# Designing a minibinder for spore-associated protein A

The target, spore-associated protein A from Actinomycetes: MLAATTVTALAAGAGTSVAAPAGPTAAYNHECGAGYAQVNQVPIPGRGAVFLTYNAATGKNCVVTKRNTSTGARLWVGSWIQRDKDVKSKQEQYGLFTSYAGPVYLDAKGKCVDWGGEIDGYVVARYKTNCGAFAPAATGRQAH

The starting binder: GGEEFREVMKKLSEEERIKAYELKRQFHSALRELRANEEPLNPEQEAVMEKIIDKMPPELHSPFLDYLENFFEVQGYSEPVRESIREIIRKRQ

This is the structural model for those sequences.
């Protein structure tokens, strides 16, 4: 059961609980290739998610939009990324896909990015994220 | 919101659906440039949006406007931008 939330009045309507999604939930699985690690994501509820990745060796970001399933009818799926407010830098891929759109790549080292995607007409986006505020240390590798 | 638009899209042939989704993508791309606007669209901005809408099959105009009203509500575009877009689409009905 998918319930609205008591956020939305389950005393006369829905509680805060939400049923777990049926079946698999999309996860990033190396669609951008070697050297790319996931650094962000935004869900498209019930349908999939958009993943933002980064390759520290090249300074490039990559975006994929991945459906929760890979075996059904083809749906309209798309991925895009640009340097923040720099429309001319935009990279994108859209089409009818069973699994995912992308990878799309962009050199954005030290720059904030705008990025997003779409599944079956449902659009999500994030703006001015991942601005190079990255603080890893090889010897002080991030906590476990 | 937007269910009618998606239902109309499902009834299109694959070729027509691809073309319509491409126009929707172009519209969203142009619309993102207007996110920070607090004023009605100027003539150049209007022309960009009008060209996209004019390529869209007329039977999609009303469903698309309905989809956009829901999208604007969630995404926080200013009322002047929203009203400019409404007028562009309504003039074609």
């Amino acid at each position: 059961m998918l319930a609205a939330t008591t956020v939305t009045a389950l005393a006369a309507g829905a509680g805060t609980s939400v049923a777990a999604p049926a079946g698999p939930t999309a996860a990033y699985n190396h669609e951008c290739g070697a050297g790319y690690a996931q650094v962000n994501q935004v869900p498209i509820p019930g349908r999939g998610a958009v993943f933002l990745t980064y390759n520290a060796a090249t300074g490039k970001n990559c975006v994929v939009t991945k459906r929760n399933t890979s075996t059904g009818a083809r749906l309209w799926v798309g991925s895009w990324i640009q340097r923040d407010k720099d429309v001319k830098s935009k990279q994108e891929q859209y089409g009818l896909f069973t699994s995912y759109a992308g990878p799309v790549y962009l050199d954005a080292k030290g720059k904030c990015v705008d990025w997003g995607g779409e599944i079956d007409g449902y659009v999500v986006a994030r703006y001015k994220t991942n601005c190079g505020a990255f603080a890893p240390a090889a010897t002080g590798r991030q906590a476990h | 919101g937007g269910e009618e638009f998606r239902e109309v899209m499902k009834k299109l042939s694959e070729e027509e659906r691809i073309k319509a989704y491409e126009l929707k993508r172009q519209f969203h791309s142009a619309l993102r440039e207007l996110r920070a606007n607090e004023e009605p669209l100027n003539p150049e901005q209007e022309a960009v949006m009008e060209k996209i809408i004019d390529k869209m099959p007329p039977e999609l105009h009303s469903p698309f406007l309905d989809y956009l009203e829901n999208f604007f509500e969630v995404q926080g575009y200013s009322e002047p931008v929203r009203e400019s877009i409404r007028e562009i689409i309504r003039k074609r009905q």

All structures here are models, and every gain, loss or lack of change in binding is computed rather than measured.

## Variant 1

Binder Arg6 hydrogen-bonds to target Tyr122, Glu14 pairs with target Arg74, and Glu33 rests on target Val87. What follows from R6K, E14L and E33Q?

The combination is computed to be unfavorable. The binder shifts, and Lys6 pairs with target Asp120 but nears the like-charged target Arg47, while Gln33 keeps its contact. Leucine cannot form Glu14's salt bridge, a plausible cost.

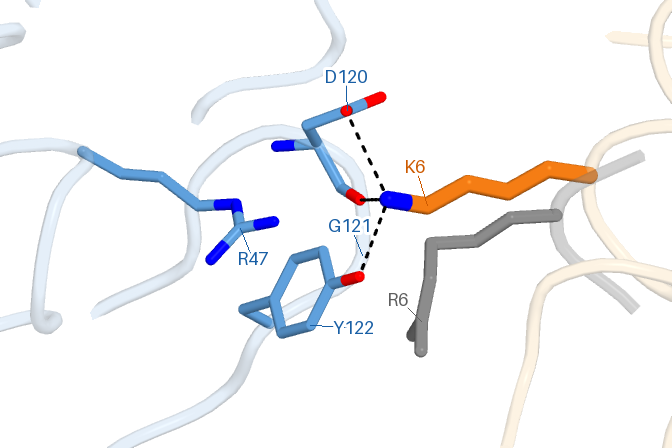
R6K near target Arg47, Asp120 and Tyr122, with the old side chain gray, the new one orange and target residues blue. Dashes in these pictures mark polar contacts in a single prediction; a bond that most other predictions lack is treated as absent in the text.

## Variant 2

Neither Gly2 nor Arg17 of the binder makes lasting target contact. How do G2V and R17Y fare?

Predicted binding is essentially unchanged, so the parent sequence stays. Val2 meets target Tyr122, and Tyr17 lies against target Trp76 and Leu96. The binder shifts and Arg6 loses its bond to Tyr122, perhaps offsetting these gains.

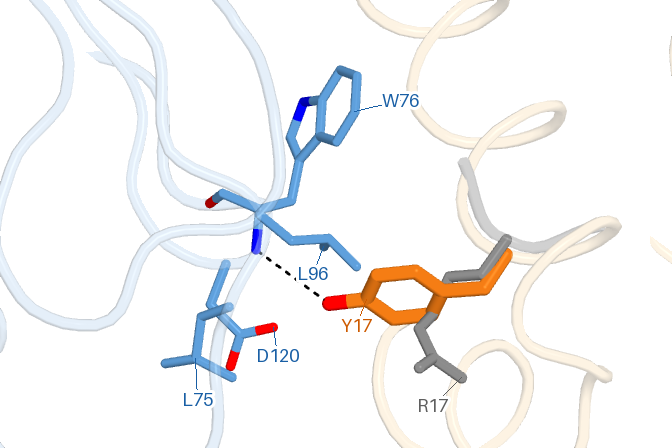
R17Y beside target Leu75, Trp76, Leu96 and Asp120.

## Variant 3

Binder His28 grazes target Val123, and Gln75 has no stable partner. What do H28L and Q75E do?

The pair is predicted to boost binding and becomes the parent sequence. Leu28 settles against Val123, a nonpolar match, and Glu75 hydrogen-bonds to target Tyr127. As the binder shifts, its Arg32 also bonds to Tyr127. Either replacement could be responsible.

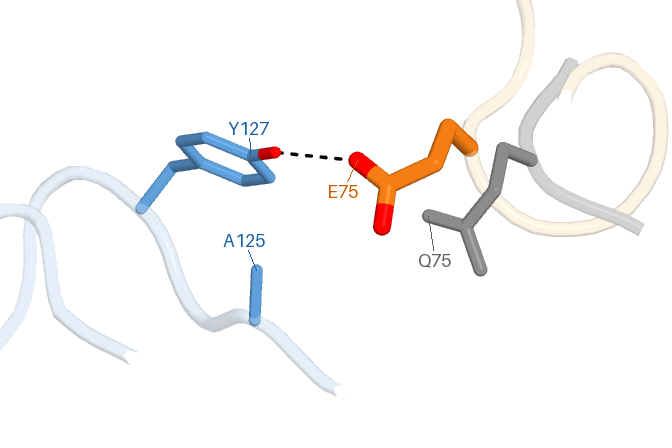
Q75E near target Ala125 and Tyr127.

## Variant 4

Binder Tyr21 contacts target Trp76 and Gly121, while Glu75 bonds to target Tyr127. What is the effect of Y21L and E75W?

This variant is computed to be strongly unfavorable. Leu21 retains only Trp76, and Trp75 leaves Tyr127 for target Ala125. The binder moves, separating Leu28 from target Val123. The added tryptophan surface apparently cannot repay these losses.

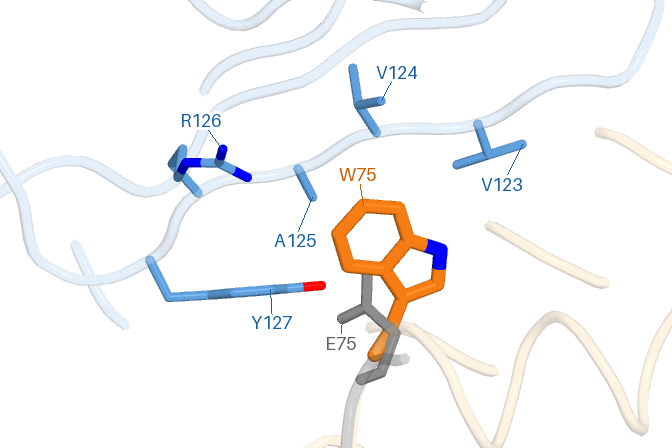
E75W alongside target Val123 through Tyr127.

## Variant 5

Binder Glu14 and Lys24 form salt bridges with target Arg74 and Glu118, respectively. How does binding respond to E14L and K24L?

The replacements are predicted to diminish binding sharply. Leu14 only brushes target Leu96, and Leu24 hardly reaches Glu118. Both charged partners lose their counter-charge, which probably explains the drop.

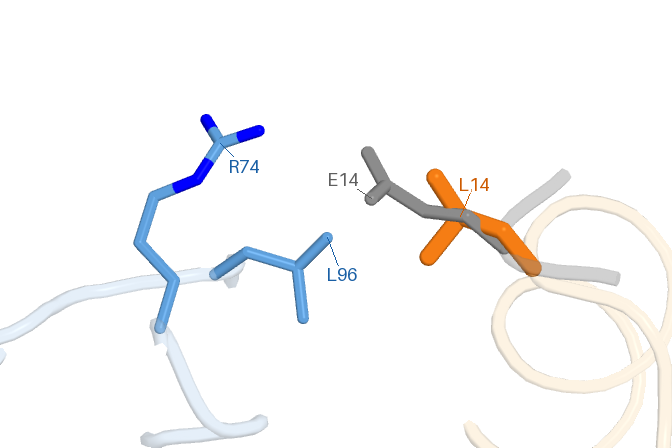
E14L near target Arg74 and Leu96.

## Variant 6

Binder Leu28 and Phe71 both lean on target Val123, and Glu33 touches target Val87. What comes of L28F, E33Q and F71R?

Together they are computed to be highly unfavorable. Gln33 keeps its contact and Arg71 bonds to the Val123 backbone, but Phe28 disengages, and binder Glu75 loses its bond to target Tyr127. The ring may fit poorly where leucine sat.

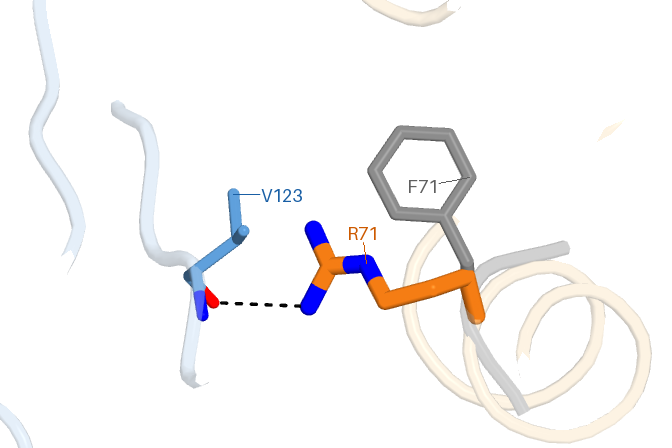
F71R beside target Val123.

## Variant 7

Binder Lys24 pairs with target Glu118, and loop residue Arg35 lies against target Tyr127. What happens with K24I and R35K?

The variant is predicted to diminish binding. Lys35 still meets Tyr127, whereas Ile24 finds no partner, and binder Leu28 and Phe71 lose hold of target Val123. Removing the salt bridge is the likelier cause.

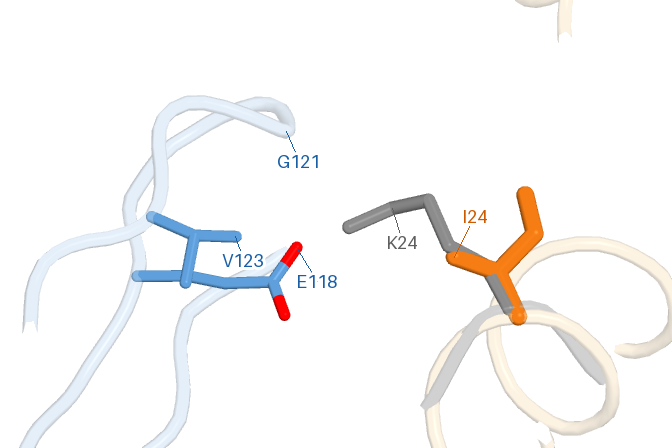
K24I near target Glu118, Gly121 and Val123.

## Variant 8

Binder Ile18 touches target Leu96, and Tyr67 bonds to the backbone of target Gly121. Where do I18V and Y67T lead?

The pair is computed to be about neutral and is not kept. Val18 reaches both Leu96 and target Trp76. Thr67 loses contact, but binder Lys24 now bonds to Gly121, possibly compensating.

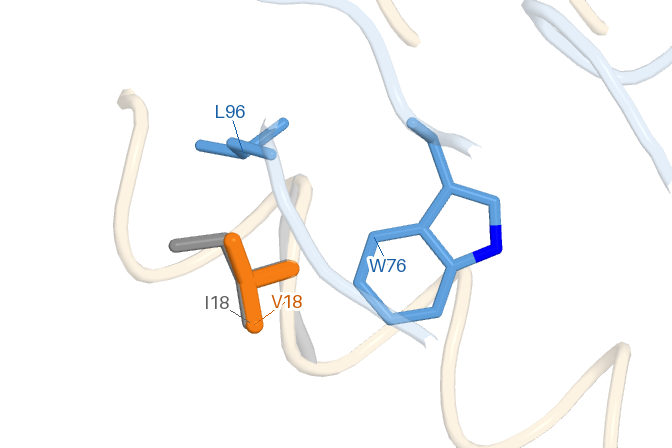
I18V beside target Trp76 and Leu96.

## Variant 9

Binder Arg6 bonds to target Tyr122, Glu22 skims target Trp76, and Lys24 pairs with target Glu118. How do R6K, E22R and K24S fare?

They are predicted to diminish binding greatly. In a shifted pose, Arg22 rests on Trp76 and Lys6 touches Tyr122 without a hydrogen bond. Ser24 is short and uncharged, so the missing salt bridge is again a suspect.

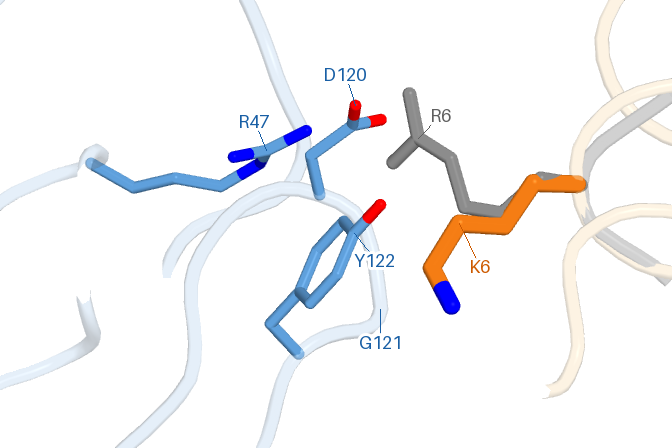
R6K near target Arg47, Asp120, Gly121 and Tyr122.

## Variant 10

Binder Arg6 bonds to target Tyr122, Glu14 engages target Arg74 and Leu96, and Arg35 touches target Tyr127. What do R6K, E14D and R35Y bring?

The result is computed to be very unfavorable. Tyr35 adds contact with target Lys85, but Lys6 loses the hydrogen bond and Asp14 loses both partners. Aspartate keeps the charge yet seems too short to use it.

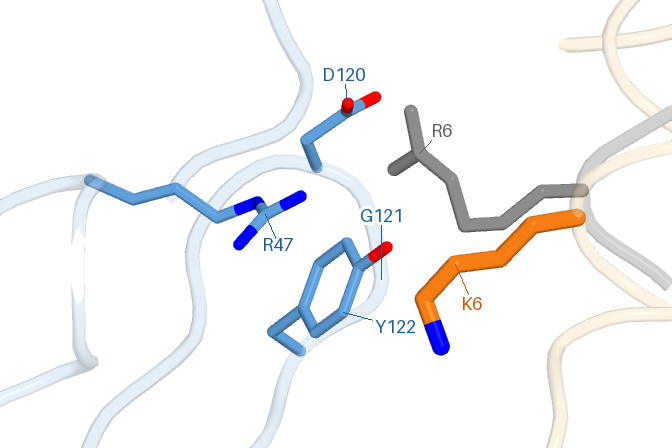
R6K with target Arg47 and Asp120 through Tyr122.

## Variant 11

Binder Ile18 contacts target Leu96, while Arg32 lies against target Trp80 and Tyr127, hydrogen-bonding to the latter. What follows from I18V and R32L?

This pair is predicted to diminish binding. Val18 keeps its contact, and Leu32 touches both rings and target Gln82 but cannot form the hydrogen bond. Since I18V appeared in a neutral variant, R32L probably accounts for the decline.

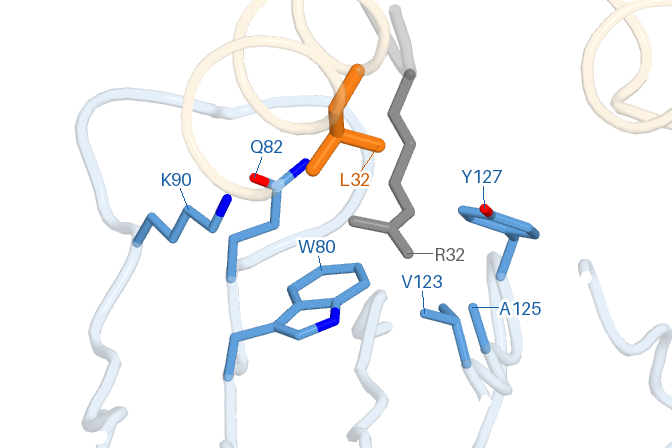
R32L among target Trp80, Gln82, Lys90 and Tyr127.

## Variant 12

Binder Tyr21 contacts target Trp76 and Gly121, Lys24 pairs with target Glu118, and Glu33 touches target Val87. What is the effect of Y21E, K24Q and E33M?

The set is computed to be strongly unfavorable. The binder cannot be placed reliably, so its new contacts are unknown. Losing a ring and a positive charge while adding an acid near target Glu118 and Asp120 could be the reason.

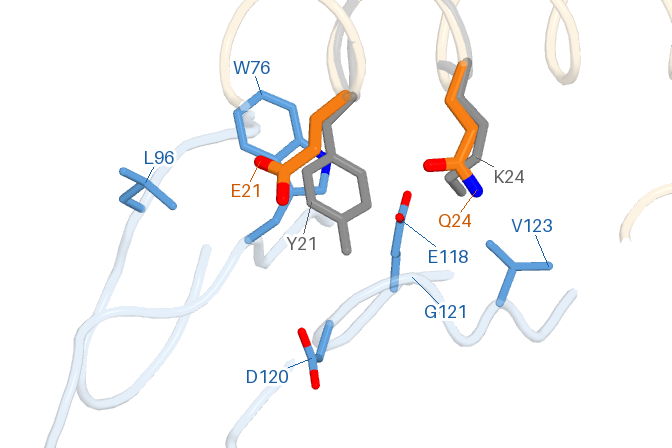
Y21E and K24Q laid onto the parent sequence's pose, near target Trp76, Glu118 and Asp120.

## Variant 13

Binder Ile18 touches target Leu96, while Arg17 and Val74 make no lasting contact. How does binding respond to R17Y, I18A and V74Q?

The trio is predicted to boost binding and becomes the parent sequence. Tyr17 nestles against target Leu75, Trp76 and Leu96, hydrogen-bonding to the Trp76 backbone and target Asp120. Ala18 touches Trp76 and Leu96, and Gln74 has no partner. Because R17Y brought no gain alongside G2V, the smaller alanine may help seat the ring, though no replacement is isolated.

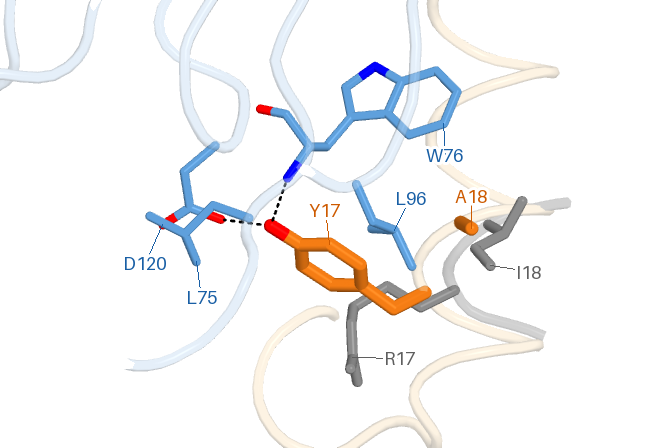
R17Y and I18A beside target Leu75, Trp76, Leu96 and Asp120.

## Variant 14

Binder Leu28 rests on target Val123, and Arg32 engages target Trp80 and Tyr127. What happens with L28I and R32Y?

The two are predicted to diminish binding steeply. Ile28 loses contact, perhaps because it branches closer to the backbone. Tyr32 abandons both rings for target Gln82 and Val87, and binder Ser29 and Glu33 lose their partners. Either misfit could contribute.

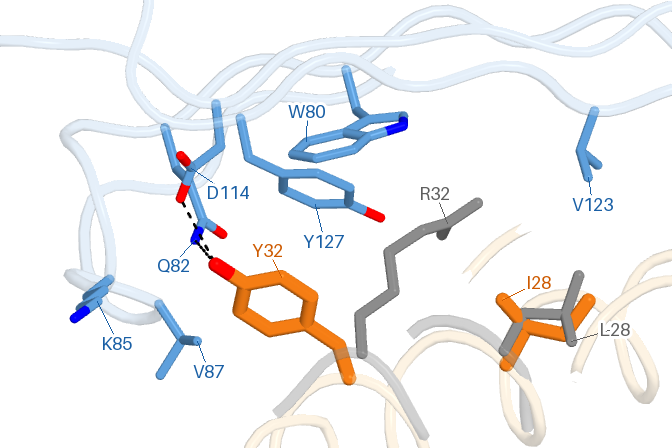
L28I and R32Y near target Trp80, Gln82, Val87, Val123 and Tyr127.

## Variant 15

Binder Tyr17 contacts target Leu75, Trp76, Leu96 and Asp120, while Arg32 meets target Trp80 and Tyr127. What comes of Y17N and R32I?

This variant is computed to be highly unfavorable. Neither new residue holds on to the target. Both are shorter than those they replace, and probably leave gaps at two separate patches.

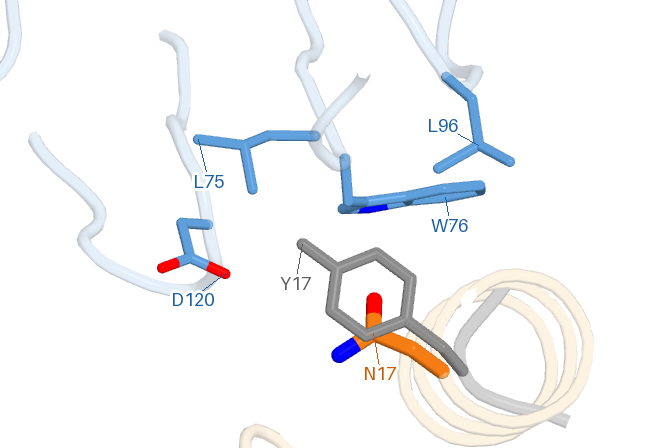
Y17N near target Leu75, Trp76, Leu96 and Asp120.

## Variant 16

Binder Glu22 touches target Trp76, and Arg32 lies against target Trp80 and Tyr127. How do E22D and R32G fare?

They are predicted to diminish binding substantially. Asp22 keeps its contact, but Gly32 makes none, and binder Tyr67 loses its bond to target Gly121. Glycine removes the side chain and tends to destabilize helices, making R32G the likelier cause.

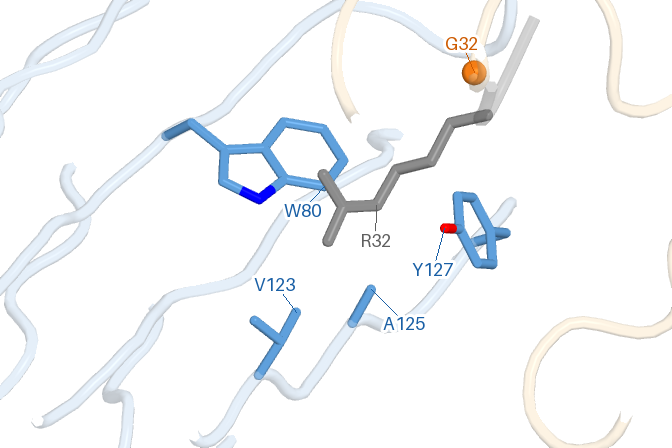
R32G near target Trp80, Val123, Ala125 and Tyr127.

## What the predictions favor

The best design is variant 13, which carries R17Y, I18A, H28L, V74Q and Q75E. It has a confidently modelled interface and is predicted to bind far better than the starting binder.

Its sequence: GGEEFREVMKKLSEEEYAKAYELKRQFLSALRELRANEEPLNPEQEAVMEKIIDKMPPELHSPFLDYLENFFEQEGYSEPVRESIREIIRKRQ

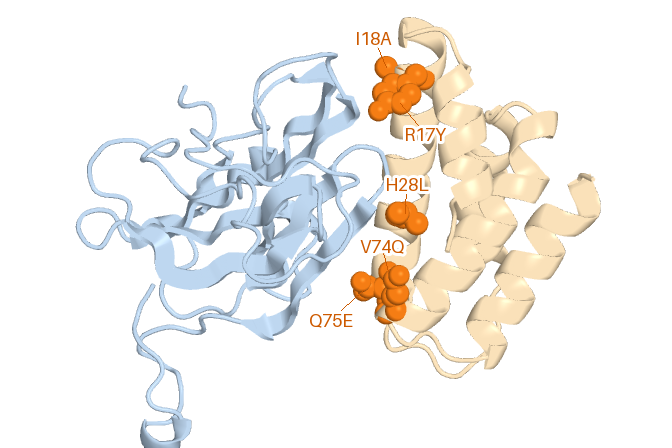
The final complex, with the target pale blue, the binder pale orange and the side chains that differ from the start as orange spheres.

The binder's second helix carries most of the interface. Around target Trp76, Leu96 and Asp120, the predictions favor tyrosines at binder positions 17 and 21, offering both rings and hydrogen bonds, with a small residue at 18. Target Val123 suits leucine at 28. Target Tyr127 is best served by arginine at 32, which also meets target Trp80, and by glutamate at 75 in the fourth helix.

The models also favor long, complementary charges: binder Glu14 for target Arg74, and binder Lys24 for target Glu118. Binder Arg6 bonds to target Tyr122 and Arg25 pairs with target Glu92, though Arg25 is never varied.

Because replacements always come in groups, preferences at single positions remain inferences. With that caution, the predictions argue against neutralizing or shortening the charged residues at 14 and 24, giving up either tyrosine, putting phenylalanine or isoleucine at 28, or replacing Arg32.